The target is a Secreted (Periplasmic)-like protein from Sphingomonadales, possibly a single domain of it.

Target sequence: MYAGGGSGGVARALSEVDVSAIEGQSGWLVRNALVDRLGAGQHDGGAHYRLDVRLDDRVEGLGQLSNDTITRERRTLRARYQLVDVQSGAIVLDATAGSDAGFDVVNSEYAVIAAEQTALENLSQEIADQIVTRVSLRLREAK

Starting binder sequence: SELSPEELKDLVLGNPPLKRLFDYYYYQLIETERLKGMKGMTLEEAFDADPEEFVRFMREFFERRLRR

The two are predicted to dock like this:
Amino acid sequence: MYAGGGSGGVARALSEVDVSAIEGQSGWLVRNALVDRLGAGQHDGGAHYRLDVRLDDRVEGLGQLSNDTITRERRTLRARYQLVDVQSGAIVLDATAGSDAGFDVVNSEYAVIAAEQTALENLSQEIADQIVTRVSLRLREAK
Amino acid sequence: SELSPEELKDLVLGNPPLKRLFDYYYYQLIETERLKGMKGMTLEEAFDADPEEFVRFMREFFERRLRR
């Protein structure tokens, strides 16, 4: 996916990013998505960078103007992350990412929980895409 | 509404997002030793080994979420 122009050395640099543990299920999902995209752990070399991520995961109900009843929910996942040069300890990138997803509120409580889970899984992928894109840009600039 | 143990099992195991959610929490509960004797079991194996104990933990999870 990330083949082409100016990104050859960046792909190697991305594989040298170690993603720190992130709390909770949302953290587990985001970390896995990040590791998959970075290619971390598929090389024997040591990490040159550490990626620290903190998440804010919220679910809120959405009302309609003509009806007090909540008919939809929105899950919002936001991240603040820092890319740290392991040798120097310097923070070389400090940024945020975010995405949200809406879904219908239905009579089945279990179906709503399932929809919330599906939203979280999709948002985790989107957040990982945003973070890797920004990290890639930063690592390109560091050359 | 409260589901029977078998109904709850069928609901969770037959719904991929729910199963993935409970897989995560199930391993957290084993790590904290709350599901004694189930270490090393899959979600399906744990339910078959002690359905009542397993369902009790699942219901506690749903009760906390439904009370939000």

All structures and effects on binding described here are computed predictions, not laboratory measurements.

## Round 1: Y24I

Here the binder replacement Y24I lowers predicted binding. Tyr24, in the binder's second helix, lies against the target's Gly24, Gln25 and Trp28 and hydrogen-bonds to the backbone of Gly24 and Gln25. The variant cannot be placed reliably on the target. Isoleucine is shorter and has no ring, so it probably covers this patch poorly. The starting binder remains the best design so far.

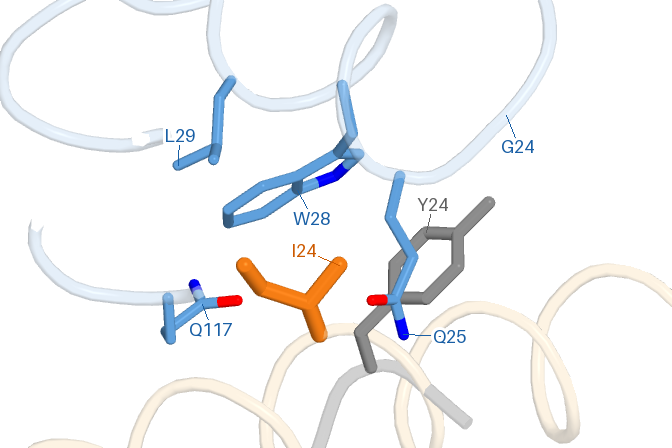
Y24I near the target's Gly24, Gln25 and Trp28, with the old side chain in gray, the new one in orange and target residues in blue. Dashes in these pictures mark polar contacts in a single prediction; the text counts only contacts that most of the models share.

## Round 2: R20Q and R65W

With R20Q and R65W, predicted binding goes down. The binder's Arg20, in helix 2, forms a salt bridge with the target's Glu121, while Arg65, in helix 4, rests on the target's Ile113. Neutral glutamine cannot keep the charge pairing, and tryptophan adds rigid bulk. Either could matter, and the variant's position is too uncertain to tell. Neither is kept.

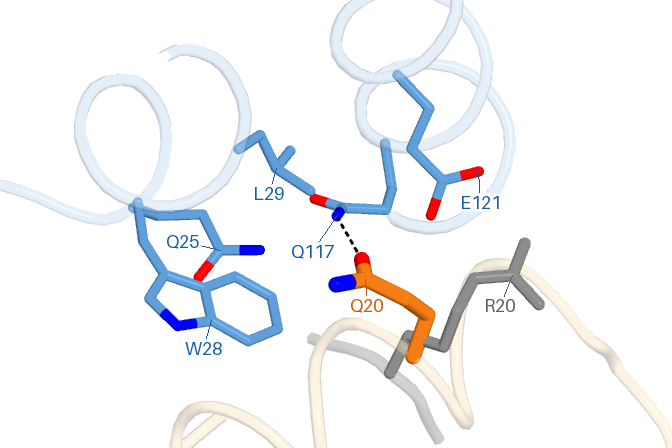
R20Q with the target's Gln117 and Glu121.

## Round 3: L11F and P17N

L11F with P17N appears strongly detrimental to predicted binding. The binder's Leu11, in helix 1, meets the target's Tyr110, and Pro17, early in helix 2, sits against the target's Ala114 and Gln117. No dependable arrangement emerges for the variant. Phenylalanine may crowd the site, or asparagine may lack proline's rigid, nonpolar fit. Both are dropped.

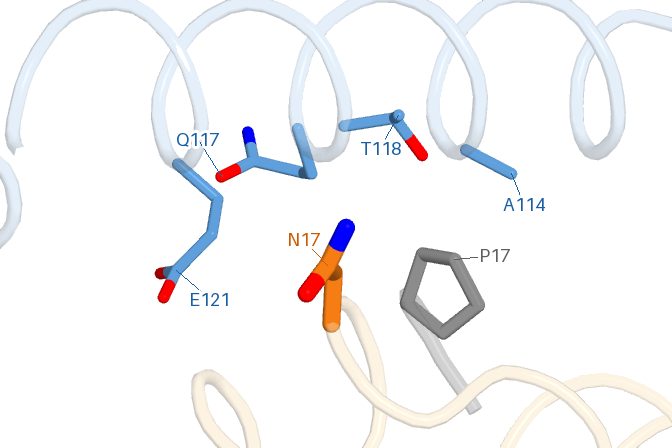
P17N with the target's Ala114, Gln117 and Thr118.

## Round 4: N15V and R20Y

Here N15V and R20Y sharply lower predicted binding. Asn15, in a binder loop, only grazes the target's Ala114, but valine could disturb the turn, which asparagine accommodates well. Tyrosine at binder position 20 gives up the charge that pairs with the target's Glu121. As in round 2, a variant lacking that arginine has no reliable placement, though the cause is again not isolated. The pair is discarded.

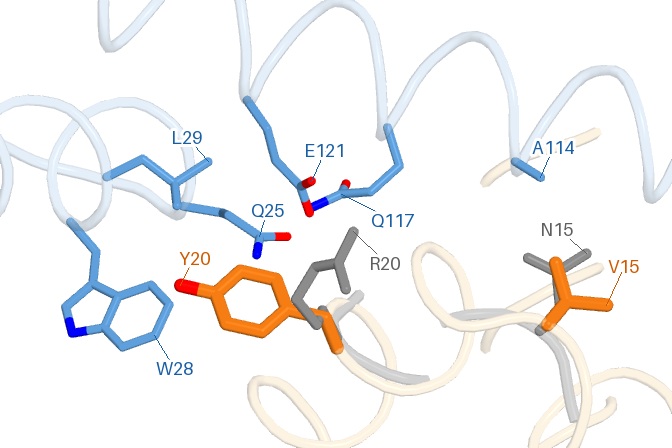
R20Y and N15V with the target's Ala114, Gln117 and Glu121.

## Round 5: S1N and L21K

What happens to predicted binding with S1N and L21K is that it goes down. Ser1, at the binder's tip, makes no lasting contact, whereas Leu21, in helix 2, leans on the target's Gln117. How the variant docks is unclear. The likelier cause is lysine, which puts a charge where a nonpolar side chain sat. The starting binder stays.

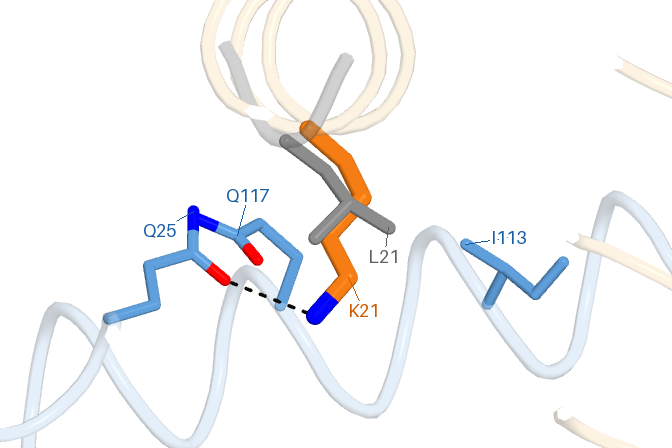
L21K with the target's Gln25, Ile113 and Gln117.

## Round 6: R65Y

R65Y appears beneficial to predicted binding. Both the old arginine and the new tyrosine lie on the target's Ile113, and the binder's Leu18 now also reaches the target's Tyr110. A flat ring plausibly covers the nonpolar isoleucine better than a flexible, charged chain. This variant becomes the best design so far.

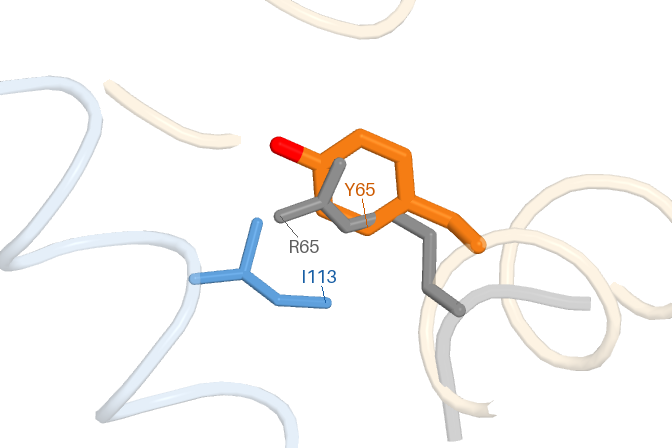
R65Y beside the target's Ile113, with the old binder laid onto the new pose.

## Round 7: L8V and Y65R

Here L8V and Y65R lower predicted binding. In the best design so far, Leu8 in helix 1 touches the target's Tyr110, and the shorter valine no longer does. The restored arginine also fails to hold Tyr65's contact with the target's Ile113. Both losses of nonpolar contact could contribute, and neither replacement is kept.

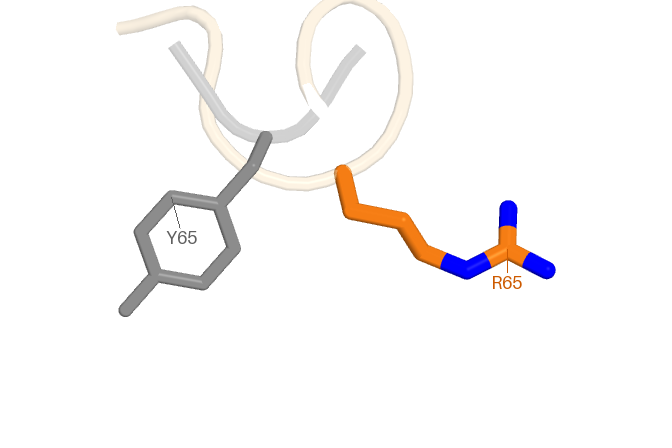
Y65R, with the old binder laid onto the new pose and no target residue close enough to draw.

## Round 8: L18F and L66F

With L18F and L66F, predicted binding goes down steeply. The binder's Leu18, in helix 2, nestles among the target's Tyr110, Ile113 and Ala114, and Leu66, in helix 4, meets the target's Glu109 and Ile113. The variant has no trustworthy placement. A rigid ring may not fit the enclosed space at position 18, although either replacement could be responsible. Both leucines stay.

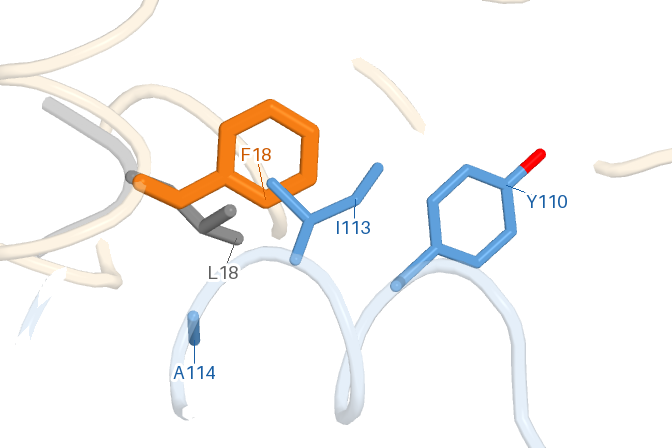
L18F among the target's Tyr110, Ile113 and Ala114.

## Round 9: F57Y and Y65R

F57Y with Y65R appears inconsequential for predicted binding. Binder position 57, in helix 4, has no regular target contact with either ring, and Arg65 merely brushes the target's Ile113. Given round 6, a decline might be expected, and the contacts do not explain its absence. Tyr57 may compensate, or tyrosine's advantage at 65 may be modest. The best design so far is unchanged.

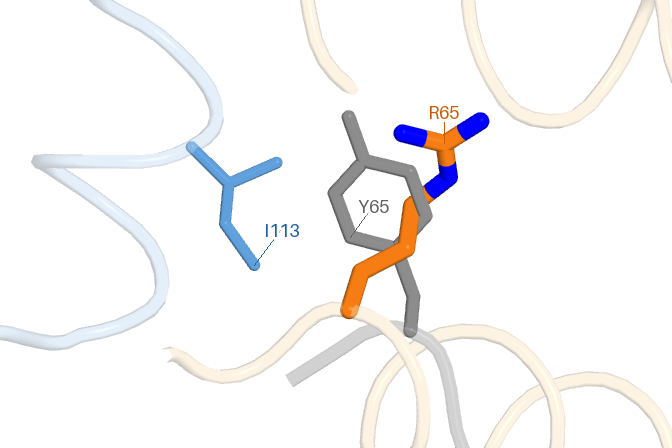
Y65R beside the target's Ile113.

## Round 10: Y24W and L66R

Here Y24W and L66R raise predicted binding. The binder's Trp24 gives up tyrosine's hydrogen bond to the backbone of the target's Gln25 but spreads across the target's Gly24, Gln25 and Trp28. Together with round 1, this suggests that a broad ring matters more than the hydroxyl.

Arg66 keeps leucine's contacts with the target's Glu109 and Ile113 and adds a salt bridge to Glu109. The binder's Leu21 also gains contact with the target's Gln25. Either replacement could account for the improvement, and both enter the best design so far.

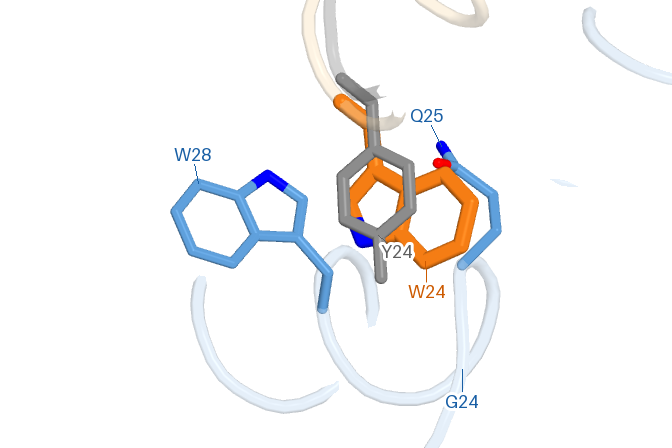
Y24W against the target's Gly24, Gln25 and Trp28.

## Round 11: L18V and L21I

What happens to predicted binding with L18V and L21I is that it falls sharply. The binder's Val18 still touches the target's Ala114 but loses Tyr110 and Ile113, while Ile21 keeps leucine's contacts with the target's Gln25 and Gln117. Elsewhere, the binder's Arg66 leaves Ile113, Leu3 gains Tyr110, and Tyr65 hydrogen-bonds to the target's Glu116. An underfilled site at position 18 is the likeliest explanation, and the pair is dropped.

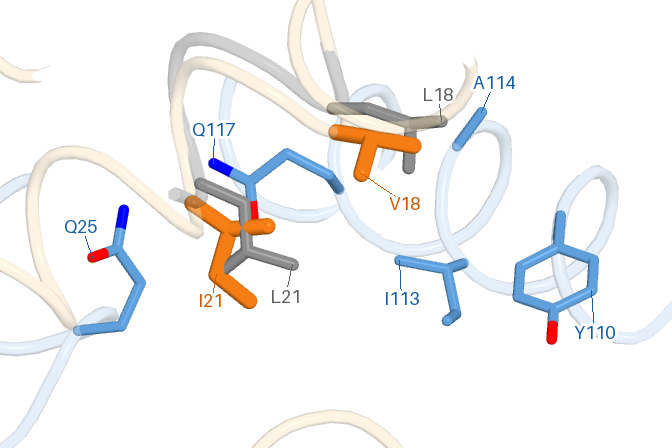
L18V and L21I with the target's Gln25, Tyr110, Ile113, Ala114 and Gln117.

## Round 12: Y27R and G37R

Y27R with G37R appears beneficial to predicted binding. Neither binder position, 27 in helix 2 or 37 in a loop, holds a consistent target contact before or after, so the contacts do not explain the gain. Added positive charge might suit the target's glutamate-bearing face, but that is conjecture. Both arginines join the best design so far.

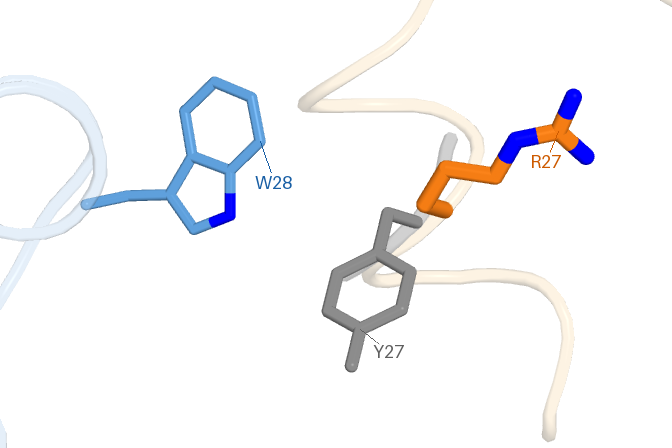
Y27R near the target's Trp28.

## Round 13: L21N and Y65R

Here L21N and Y65R greatly lower predicted binding. The binder's Asn21 stays against the target's Gln117 and adds a hydrogen bond to it. Arg65 trades tyrosine's contact with the target's Ile113 and hydrogen bond to Glu116 for a salt bridge with Glu116. The new polar links apparently do not repay the lost nonpolar surface. Since Y65R is tolerated in round 9, suspicion falls more on L21N. Neither is kept.

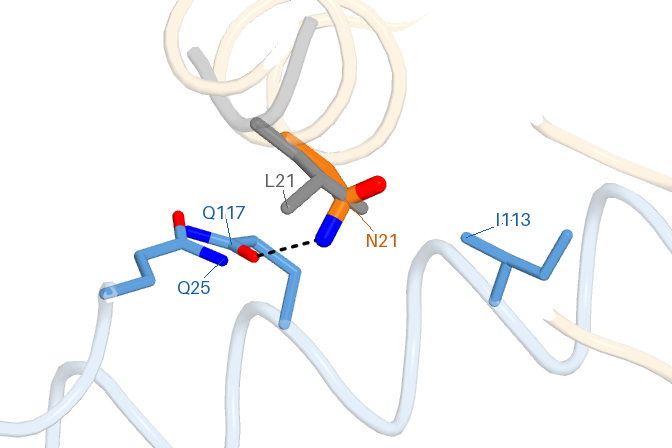
L21N with the target's Gln25, Ile113 and Gln117.

## Round 14: K39R and F54I

With K39R and F54I, predicted binding goes up. Binder positions 39, in a loop, and 54, in helix 4, have no persistent contact with the target in either design. The effect may come through the binder's own fold, but the contacts offer no explanation. Both replacements are carried into the best design so far.

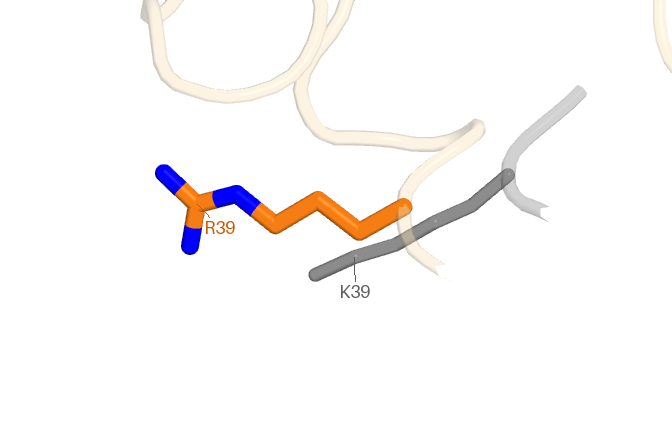
K39R, with no target residue close enough to draw.

## Round 15: K19A and M38F

K19A with M38F appears detrimental to predicted binding. Neither binder position, 19 in helix 2 or 38 in a loop, engages the target consistently before or after. Losing a positive charge or altering the loop's packing could matter, but the cause is unresolved. The pair is set aside.

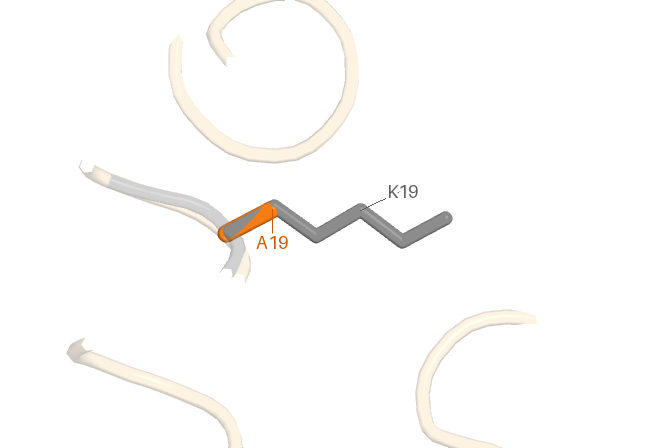
K19A, with no target residue close enough to draw.

## Round 16: R27E and R66D

Here R27E and R66D lower predicted binding by a wide margin. The binder's Arg27 skims the target's Trp28, a contact that glutamate loses. Asp66 forfeits the salt bridge with the target's Glu109 and probably repels it. The binder's Leu18 also slips off the target's Tyr110, although Tyr65 gains a hydrogen bond to the target's Glu116. The result fits a preference for positive charge, without separating the two reversals. Both arginines stay.

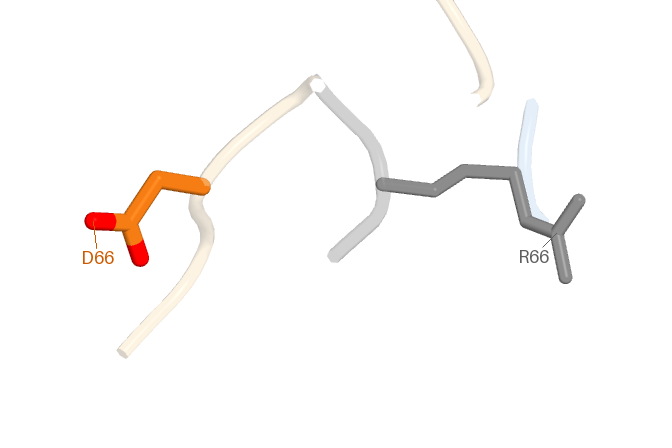
R66D, with the old binder laid onto the new pose and no target residue close enough to draw.

## Round 17: S1A and L11F

What happens to predicted binding with S1A and L11F is that it drops steeply. Binder position 1 still has no lasting contact. Phe11 touches the target's Tyr110 as leucine does, and the binder's Tyr65 gains a hydrogen bond to the target's Glu116, so the contacts do not account for the drop. L11F also features in round 3's large decline, which suggests that the ring is too bulky here. Neither replacement is kept.

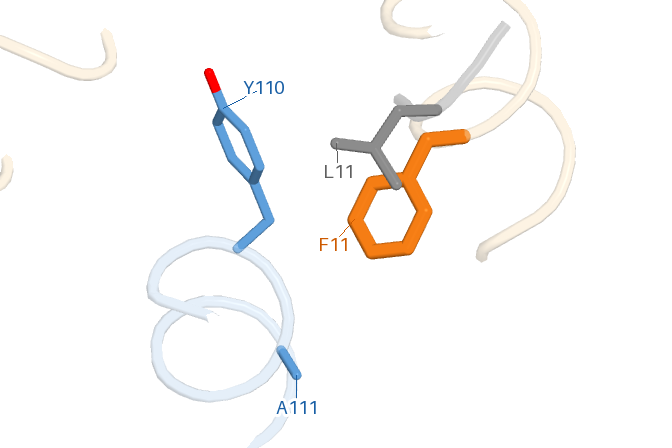
L11F beside the target's Tyr110 and Ala111.

## Round 18: L8K and L18E

L8K with L18E appears strongly detrimental to predicted binding. The binder's Leu8 and Leu18 both touch the target's Tyr110, and Leu18 also meets Ile113 and Ala114. The variant cannot be positioned with any certainty. Burying charges against this nonpolar patch is probably costly, and both replacements are dropped.

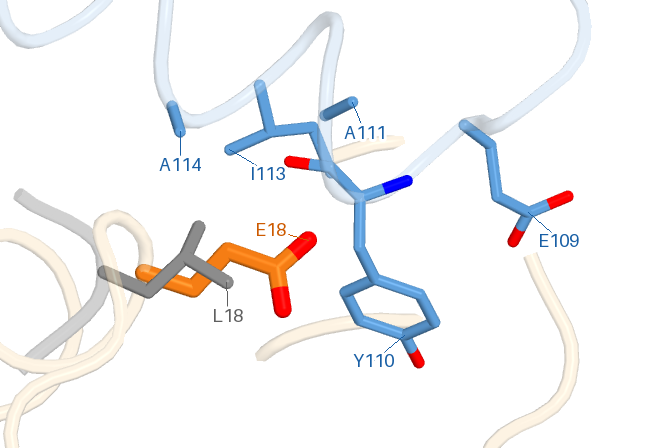
L18E near the target's Tyr110, Ile113 and Ala114, with the variant laid onto the earlier design's pose.

## What the target wants

The best design overall comes from round 14 and carries Y24W, Y27R, G37R, K39R, F54I, R65Y and L66R. Its predicted binding is far better than the starting binder's, and its interface is modelled with confidence.

Final binder sequence: SELSPEELKDLVLGNPPLKRLFDWYYRQLIETERLKRMRGMTLEEAFDADPEEIVRFMREFFERYRRR

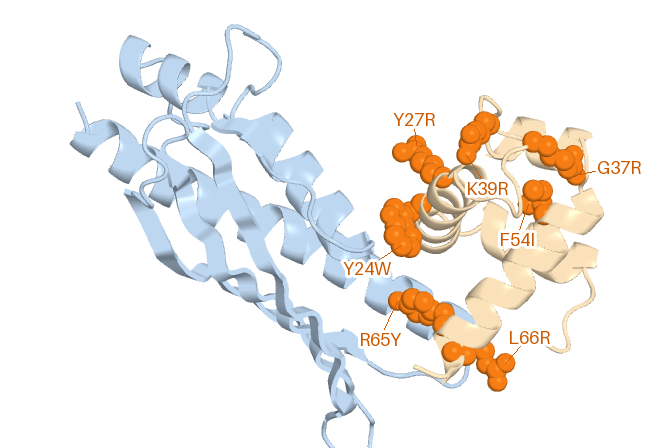
The final complex, with the target in pale blue, the binder in pale orange and side chains that differ from the start as orange spheres.

The predictions favor nonpolar cover for the target's Tyr110, Ile113 and Ala114, supplied by the binder's Leu8, Leu11, Pro17, Leu18, Phe62 and Tyr65. Leu21 extends this surface to the target's Gln25 and Gln117. A large aromatic at binder position 24 suits the target's Gly24, Gln25 and Trp28, and arginines at binder positions 20 and 66 pair with the target's Glu121 and Glu109, respectively. Replacements away from the interface also accompany predicted gains, for unclear reasons.

The predictions disfavor resizing the binder's leucines at 8, 11 and 18, putting polar or charged side chains at 8, 17, 18 or 21, losing the ring at 24, and removing the positive charge at 20 or 66. Most of this evidence comes from paired replacements, so individual preferences remain inferences. A new hydrogen bond or salt bridge does not by itself ensure better predicted binding, especially when it comes at the expense of nonpolar packing.